Q: How can a small protein grip a site where hydrophobic side chains lie among charged arginines? The target is a Nocardioides protein of the Asp23 family, possibly a single domain of it.

Target sequence: MALEPESEPLARALEIARRPDPAWPEIREAALRRIRSLVPPGEPVTVVTAAGSPDRDVAGSRTAVSTRVLAAALRRVLTVSPTHAPRAVDLVVEAGRLERVDLELVVAYGVAVEDLAPRVHVDVRAELVRLLGAGAVAPGAVTLTVVDVVPGDPTVT

The starting minibinder, 88 residues long: DYLPANMPNDEKRRKLMRTIEKILASKSEDEVRKNFVRLLRMIQRGFGGKGGEILILMGVLKQMYKNKEISLEEFVELMIFLAEKLFQ

Predicted complex (target, then binder):
Amino acid sequence: MALEPESEPLARALEIARRPDPAWPEIREAALRRIRSLVPPGEPVTVVTAAGSPDRDVAGSRTAVSTRVLAAALRRVLTVSPTHAPRAVDLVVEAGRLERVDLELVVAYGVAVEDLAPRVHVDVRAELVRLLGAGAVAPGAVTLTVVDVVPGDPTVT
Amino acid sequence: DYLPANMPNDEKRRKLMRTIEKILASKSEDEVRKNFVRLLRMIQRGFGGKGGEILILMGVLKQMYKNKEISLEEFVELMIFLAEKLFQ
Repeated sequence: MALEPESEPLARALEIARRPDPAWPEIREAALRRIRSLVPPGEPVTVVTAAGSPDRDVAGSRTAVSTRVLAAALRRVLTVSPTHAPRAVDLVVEAGRLERVDLELVVAYGVAVEDLAPRVHVDVRAELVRLLGAGAVAPGAVTLTVVDVVPGDPTVT
Repeated sequence: DYLPANMPNDEKRRKLMRTIEKILASKSEDEVRKNFVRLLRMIQRGFGGKGGEILILMGVLKQMYKNKEISLEEFVELMIFLAEKLFQ
């Protein structure tokens, strides 16, 4: 039985992921510099009260949630069922406030979109309210578009 | 061999992103590790040398996650951004 040898970058990546390296601080910092050059930084989004005022901790400081955290949370909400899967999660932030959430879904063939879409919309809004406060999410800020229909489970195919 | 060379890019993107989303949905650290290894192998097979830098960066992110420097959610989100670079 012949096994195909792993490539040098693959083997290196697996080794880095598996265990500490004595040069880890240098490897980490070089990688983070490169990641920052490739990936836009997350933007802070202010947590607000139901009235829409900035929510403050006991010291009077504002609380914020990064768009990276928001996007990941929304992807989790969108990945709970074999009927659909996220294609894109796009957040538009202005002046620390979440102005728009544009979501694209892939849906399994035969799924009743008219039943799915309202449920997904409710779940997404609930998660945003949980993370940012009830005043943070304007009516109509969340847009959900079905962009593809696939013959099998979109979460496994 | 999850991303054959002749697969259209739209299909490669869907399969790659689905594998990353499975990491977020994992029920155990062993499942995270297994899906992560699967992801890296998909990138190697589907993109060859073009994927080399992305593989290394994802390895670093995985170790940061293991060290609790980043959450599972942040780990997954950063991998999605890095994976998008494979198609640009």

A: It has to cover nonpolar surface without stranding charges away from water or a partner. All structures and binding outcomes here are computed predictions, and none comes from an assay.

Q: What does mutating the binder's Glu77 to Thr do?

A: Computed binding goes up, and this becomes the working design. On helix 4, Glu77 touches target Arg68 and forms a salt bridge with target Arg75. Threonine gives up that bridge but rests against target Arg68, Val69 and Ala72, a patch that probably suits a short, uncharged side chain. Binder Glu21 also switches its salt bridge from target Arg75 to Arg76.

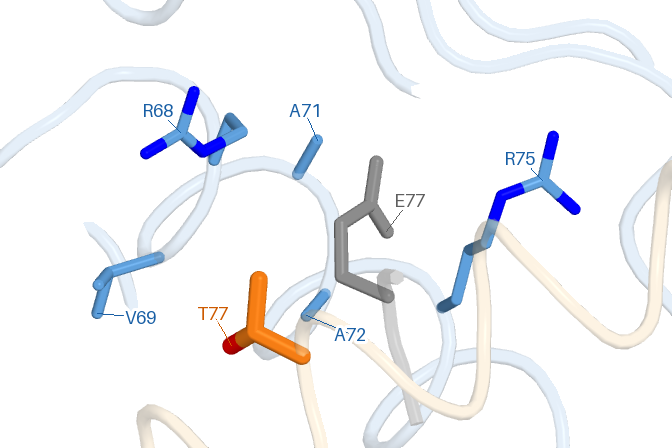
Glu77 to Thr, old side chain gray and new orange, with target Arg68, Val69, Ala72 and Arg75 in blue. In every panel, a dashed line is a polar contact in that particular model; the text follows the consensus of the predictions, so the two can differ.

Q: What about Leu24 to Glu with Met64 to Lys?

A: The design is far inferior by the score. Leu24 on helix 1 grazes target Arg76, while Met64 on helix 3 lies against target Trp24 and Leu32. The variant has no reliable placement. Putting charge on that hydrophobic patch may be costly, though neither mutation is tested alone.

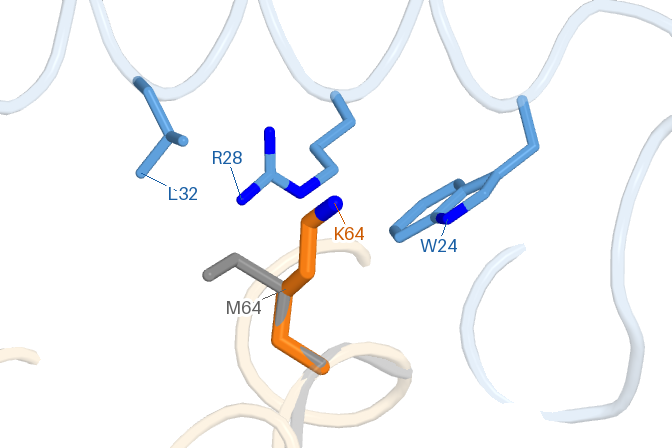
Met64 to Lys, overlaid on the earlier pose, with target Trp24, Arg28 and Leu32.

Q: And Glu21 to Tyr with Leu78 to Met?

A: The modelled interaction gets weaker. On helix 1, tyrosine trades the salt bridge to target Arg76 for contact with Arg75 and Thr79. On helix 4, methionine settles against target Val39, which leucine only brushes. Binder Val60, Gln63 and Met64 all lose target Trp24, which may add to the cost.

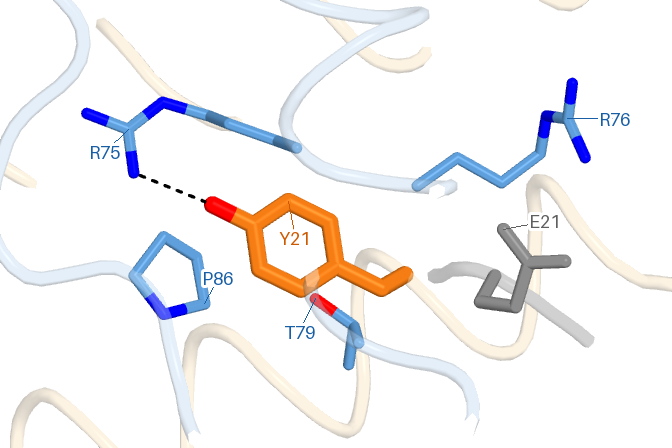
Glu21 to Tyr, with target Arg75, Arg76 and Thr79.

Q: How do Lys62 to Trp and Leu78 to Trp fare?

A: Computed binding goes down sharply. Position 62 on helix 3 stays against target Ala17 and adds a hydrogen bond to its backbone, while Trp78 meets target Ile35, Val39 and Arg68 more fully. However, binder Phe36 loses target Ala17 and binder Phe81 loses target Pro40, so the large rings may displace their neighbours.

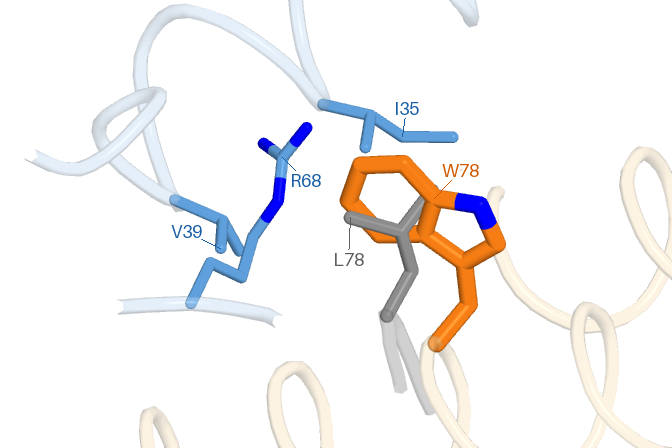
Leu78 to Trp, with target Ile35, Val39 and Arg68.

Q: What happens with Leu82 to Ser?

A: It is predicted to destabilize the complex greatly. Leu82 only skims target Leu38 and Val39, yet with serine no dependable binding mode emerges. The leucine may support helix 4 within the binder's own fold.

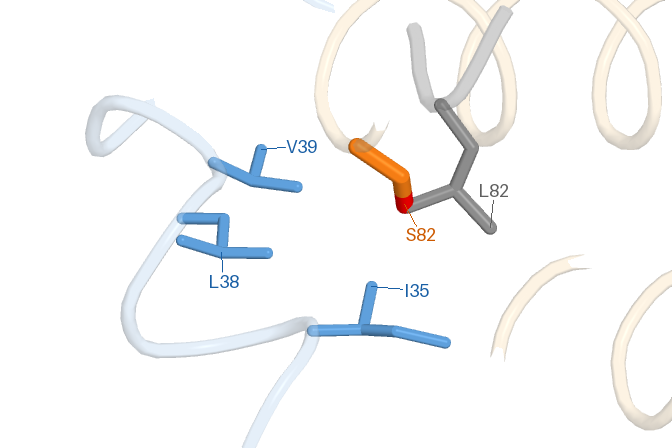
Leu82 to Ser, with target Ile35, Leu38 and Val39.

Q: And Lys15 to His with Glu21 to Ala?

A: The modelled interaction gets much weaker, leaving the new contacts uncertain. Lys15 on helix 1 has no lasting target partner, whereas Glu21 pairs with target Arg76. Alanine cannot make that bridge, but either mutation could contribute.

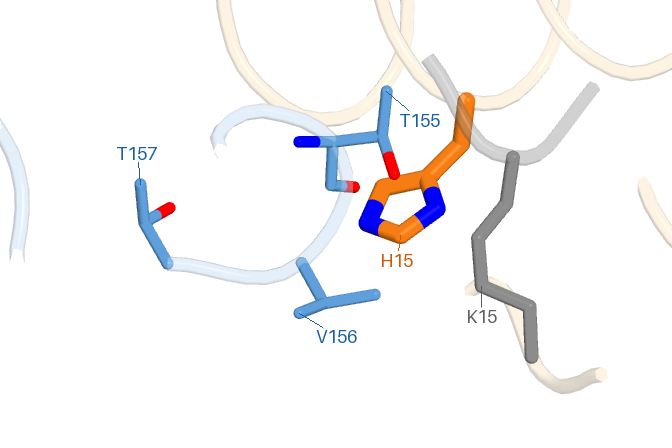
Lys15 to His, with target Thr155, Val156 and Thr157.

Q: What does Val37 to Trp do?

A: Computed binding goes down steeply. Both side chains reach from helix 2 to target Leu14, and binder Glu21 loses its bridge to target Arg76. Perhaps the extra bulk disturbs how the binder sits.

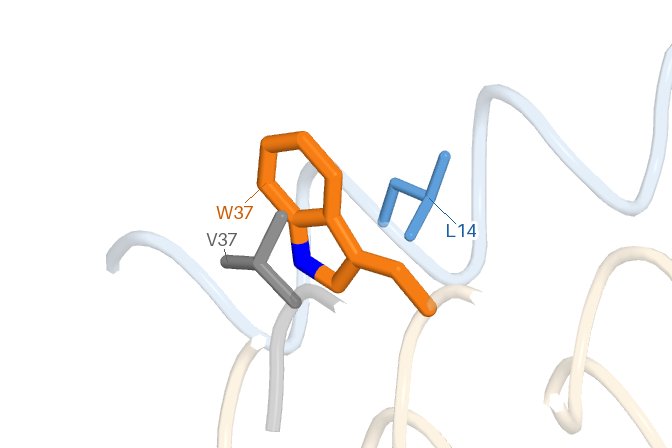
Val37 to Trp, with target Leu14.

Q: How about Leu57 to Tyr with Gln63 to Tyr?

A: This helix 3 pair is far inferior by the score and cannot be placed reliably. In the working design, Leu57 nestles among target Ala31, Arg34 and Ile35, and Gln63 meets target Trp24. There may be too little room for one or both rings.

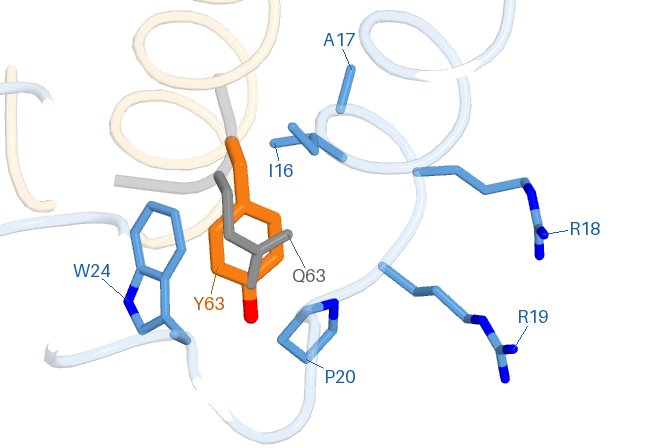
Gln63 to Tyr, with target Ile16, Pro20 and Trp24.

Q: And Gln44 to Tyr with Glu69 to Trp?

A: They are predicted to destabilize the complex severely, and its geometry becomes uncertain. Gln44 on helix 2 touches target Leu10, and Glu69, in a loop, pairs with target Arg28. Removing that acid is one plausible cost.

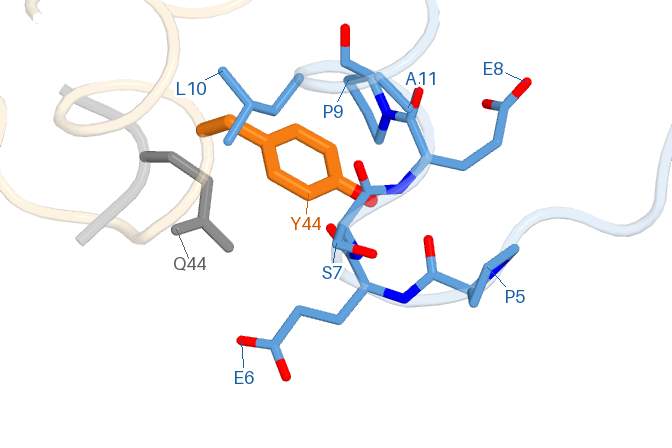
Gln44 to Tyr, overlaid on the earlier pose, with target Glu6, Pro9 and Leu10.

Q: What follows from Met17 to Gln?

A: The modelled interaction gets weaker. Met17 on helix 1 rests on target Thr79, while the more polar glutamine just grazes target Arg75 and Arg87. The binder shifts, and its Thr77 and Ile80 leave target Ala72, suggesting that methionine helps seat it.

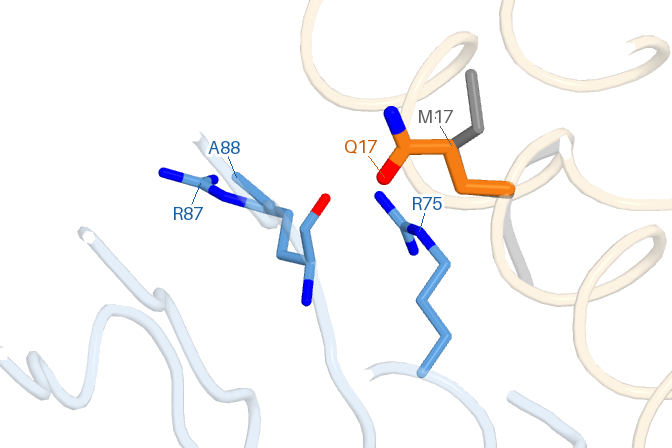
Met17 to Gln, the old binder overlaid on the new pose, with target Arg75 and Arg87.

Q: And Lys15 to Ile?

A: It is inferior by the score. Neither side chain keeps a steady hold on the target, so the contacts do not explain this.

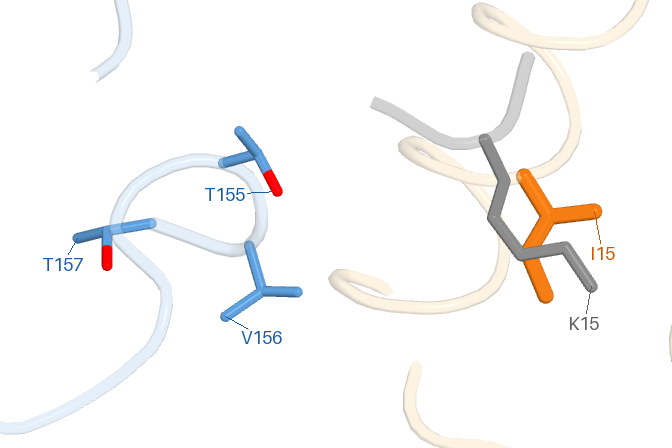
Lys15 to Ile, with target Thr155, Val156 and Thr157.

Q: What about Arg33 to Trp with Glu73 to Asp?

A: The pair is predicted to stabilize the complex, and both join the working design. Arg33 on helix 2 has no regular partner, but tryptophan lies across target Leu14, Ala17 and Arg18. On helix 4, Glu73 touches target Val69, whereas aspartate pairs with target Arg130 and touches Leu131. Newly covered nonpolar surface, the salt bridge or both could be responsible.

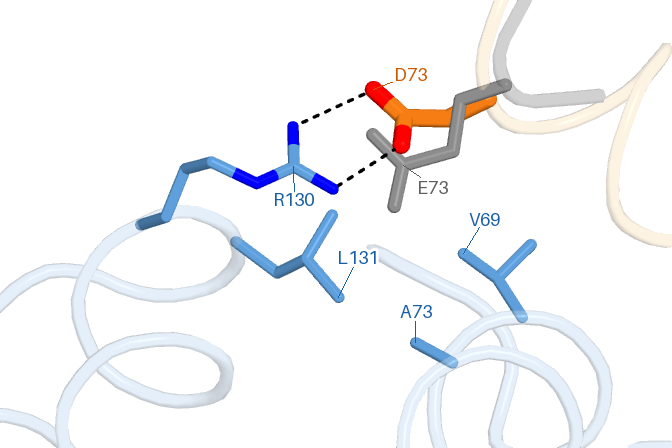
Glu73 to Asp, with target Val69, Arg130 and Leu131.

Q: How do Arg41 to Glu and Leu78 to Ile compare?

A: Computed binding goes down. Position 41 on helix 2 only brushes target Leu10 either way. Leu78 now rests on target Val39, but isoleucine merely skims target Ile35, perhaps because it branches closer to the backbone. Binder Glu84 gains a bridge to target Arg75, while binder Asp73 loses its bridge to target Arg130.

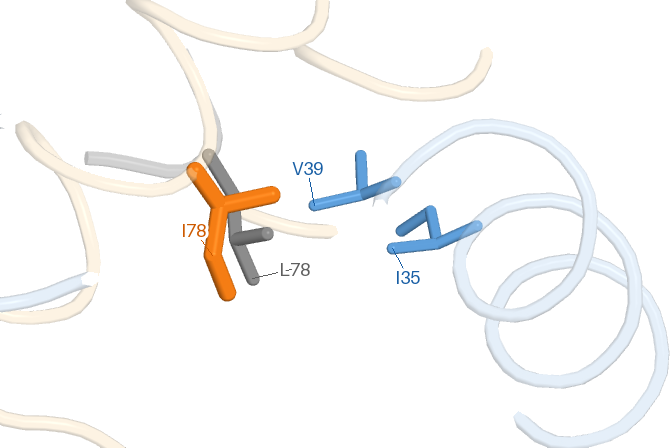
Leu78 to Ile, with target Ile35 and Val39.

Q: And Gln63 to Ala with Glu69 to Leu?

A: The modelled interaction gets far weaker, with no trustworthy arrangement. Alanine has little to offer target Trp24, which Gln63 touches, and leucine cannot replace the salt bridge to target Arg28. Either loss might matter.

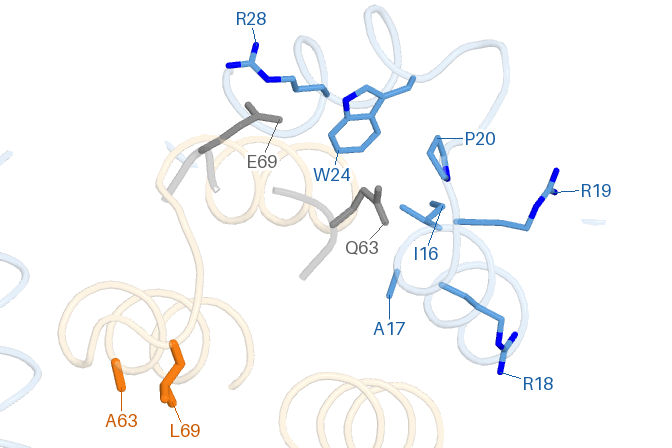
Gln63 to Ala and Glu69 to Leu, overlaid on the earlier pose, with target Trp24 and Arg28.

Q: What do Arg13 to His and Glu21 to Asp do?

A: The design is superior by the score, and both mutations are carried forward. On helix 1, Arg13 hydrogen-bonds to the backbone of target Thr155, whereas histidine lies against target Arg87 and hydrogen-bonds to it. Asp21 bridges to target Arg75 instead of Arg76 and touches Thr79. The shorter side chains may fit better here, even though binder Arg14 loses a bridge to target Asp153 and binder Asp10 nears the like-charged target Asp148.

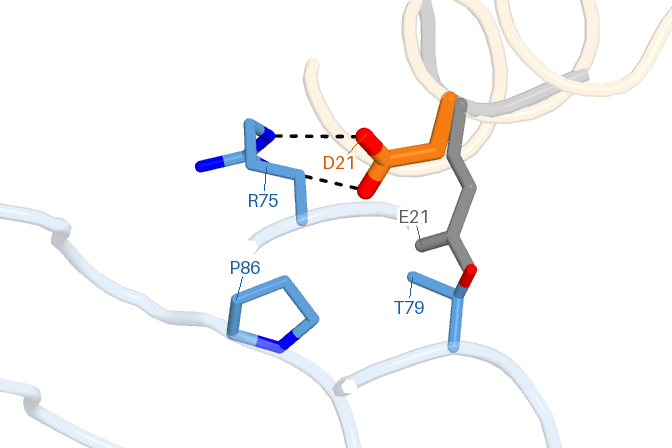
Glu21 to Asp, the old binder overlaid on the new pose, with target Arg75, Thr79 and Pro86.

Q: What about Arg18 to Glu with Leu40 to Lys?

A: Computed binding goes down a long way. Binder Arg18 on helix 1 lies along target Thr155 and Val156, and Leu40 on helix 2 covers target Leu10 and Leu14. Neither replacement holds a contact, the binder shifts, and its His13 loses target Arg87. Lysine probably suits those leucines poorly, though the charge reversal may also hurt.

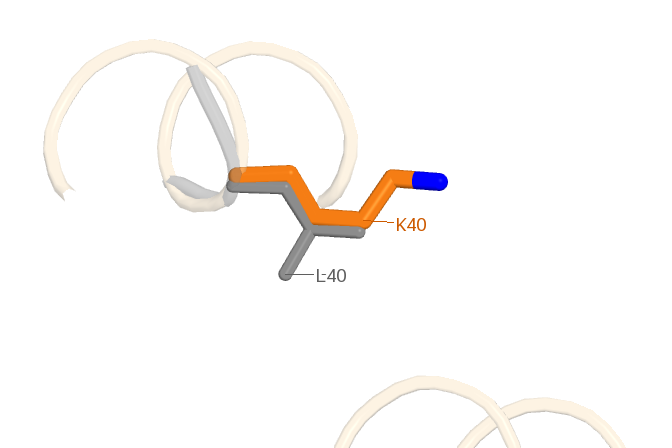
Leu40 to Lys, the old binder overlaid on the new pose, with no target residue near enough to draw.

Q: And Arg14 to Tyr with Arg41 to Trp?

A: They are predicted to destabilize the complex markedly. Arg14 on helix 1 touches target Val150 and Pro154, while tyrosine meets target Val106 and Pro154 and hydrogen-bonds to the proline's backbone. Trp41 presses more fully on target Leu10. Binder His13 again loses target Arg87, which may outweigh these gains.

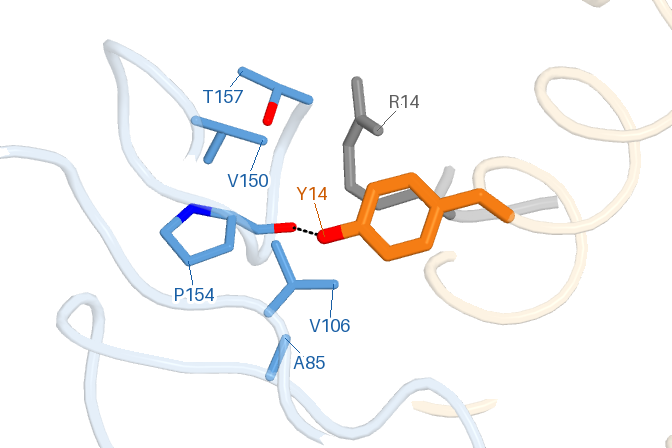
Arg14 to Tyr, with target Val106, Val150 and Pro154.

Q: Which design is best overall?

A: The one combining Arg13 to His, Glu21 to Asp, Arg33 to Trp, Glu73 to Asp and Glu77 to Thr. It is far superior to the start by the score, with a confidently predicted interface. In it, Asp73 pairs with target Arg76 rather than Arg130, and Thr77 hydrogen-bonds to the backbone of target Arg68.

Its sequence: DYLPANMPNDEKHRKLMRTIDKILASKSEDEVWKNFVRLLRMIQRGFGGKGGEILILMGVLKQMYKNKEISLDEFVTLMIFLAEKLFQ

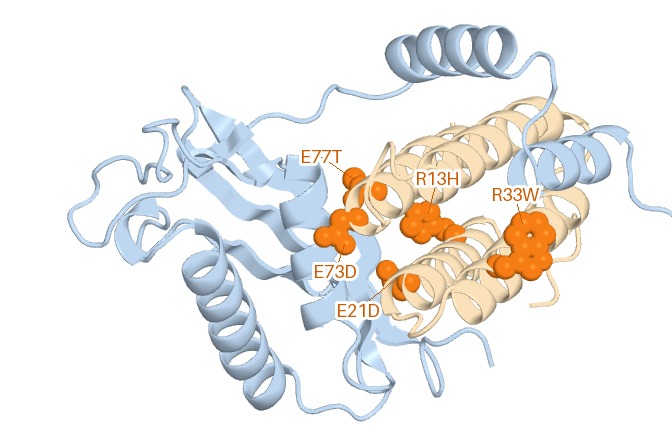
The final complex, target pale blue and binder pale orange, with side chains that differ from the start as orange spheres.

Q: So what does this target want from a binder?

A: The predictions favor hydrophobic cover from binder Trp33, Val37 and Leu40 around target Leu14, and from binder Leu57, Val60 and Met64 along the target helix running from Trp24 to Ile35. They favor acids at binder positions 21, 69 and 73, facing target Arg75, Arg28 and Arg76, along with His13 against target Arg87 and Gln63 against target Trp24. Much of this rests on paired mutations, and only the gain from a small, neutral Thr77 is isolated.

In the binder, they disfavor tryptophan at 37, serine at 82, glutamine at 17 and isoleucine at 15. Less directly, they argue for keeping Leu78, and against placing charge on the hydrophobic patches or adding large rings where side chains already meet the target.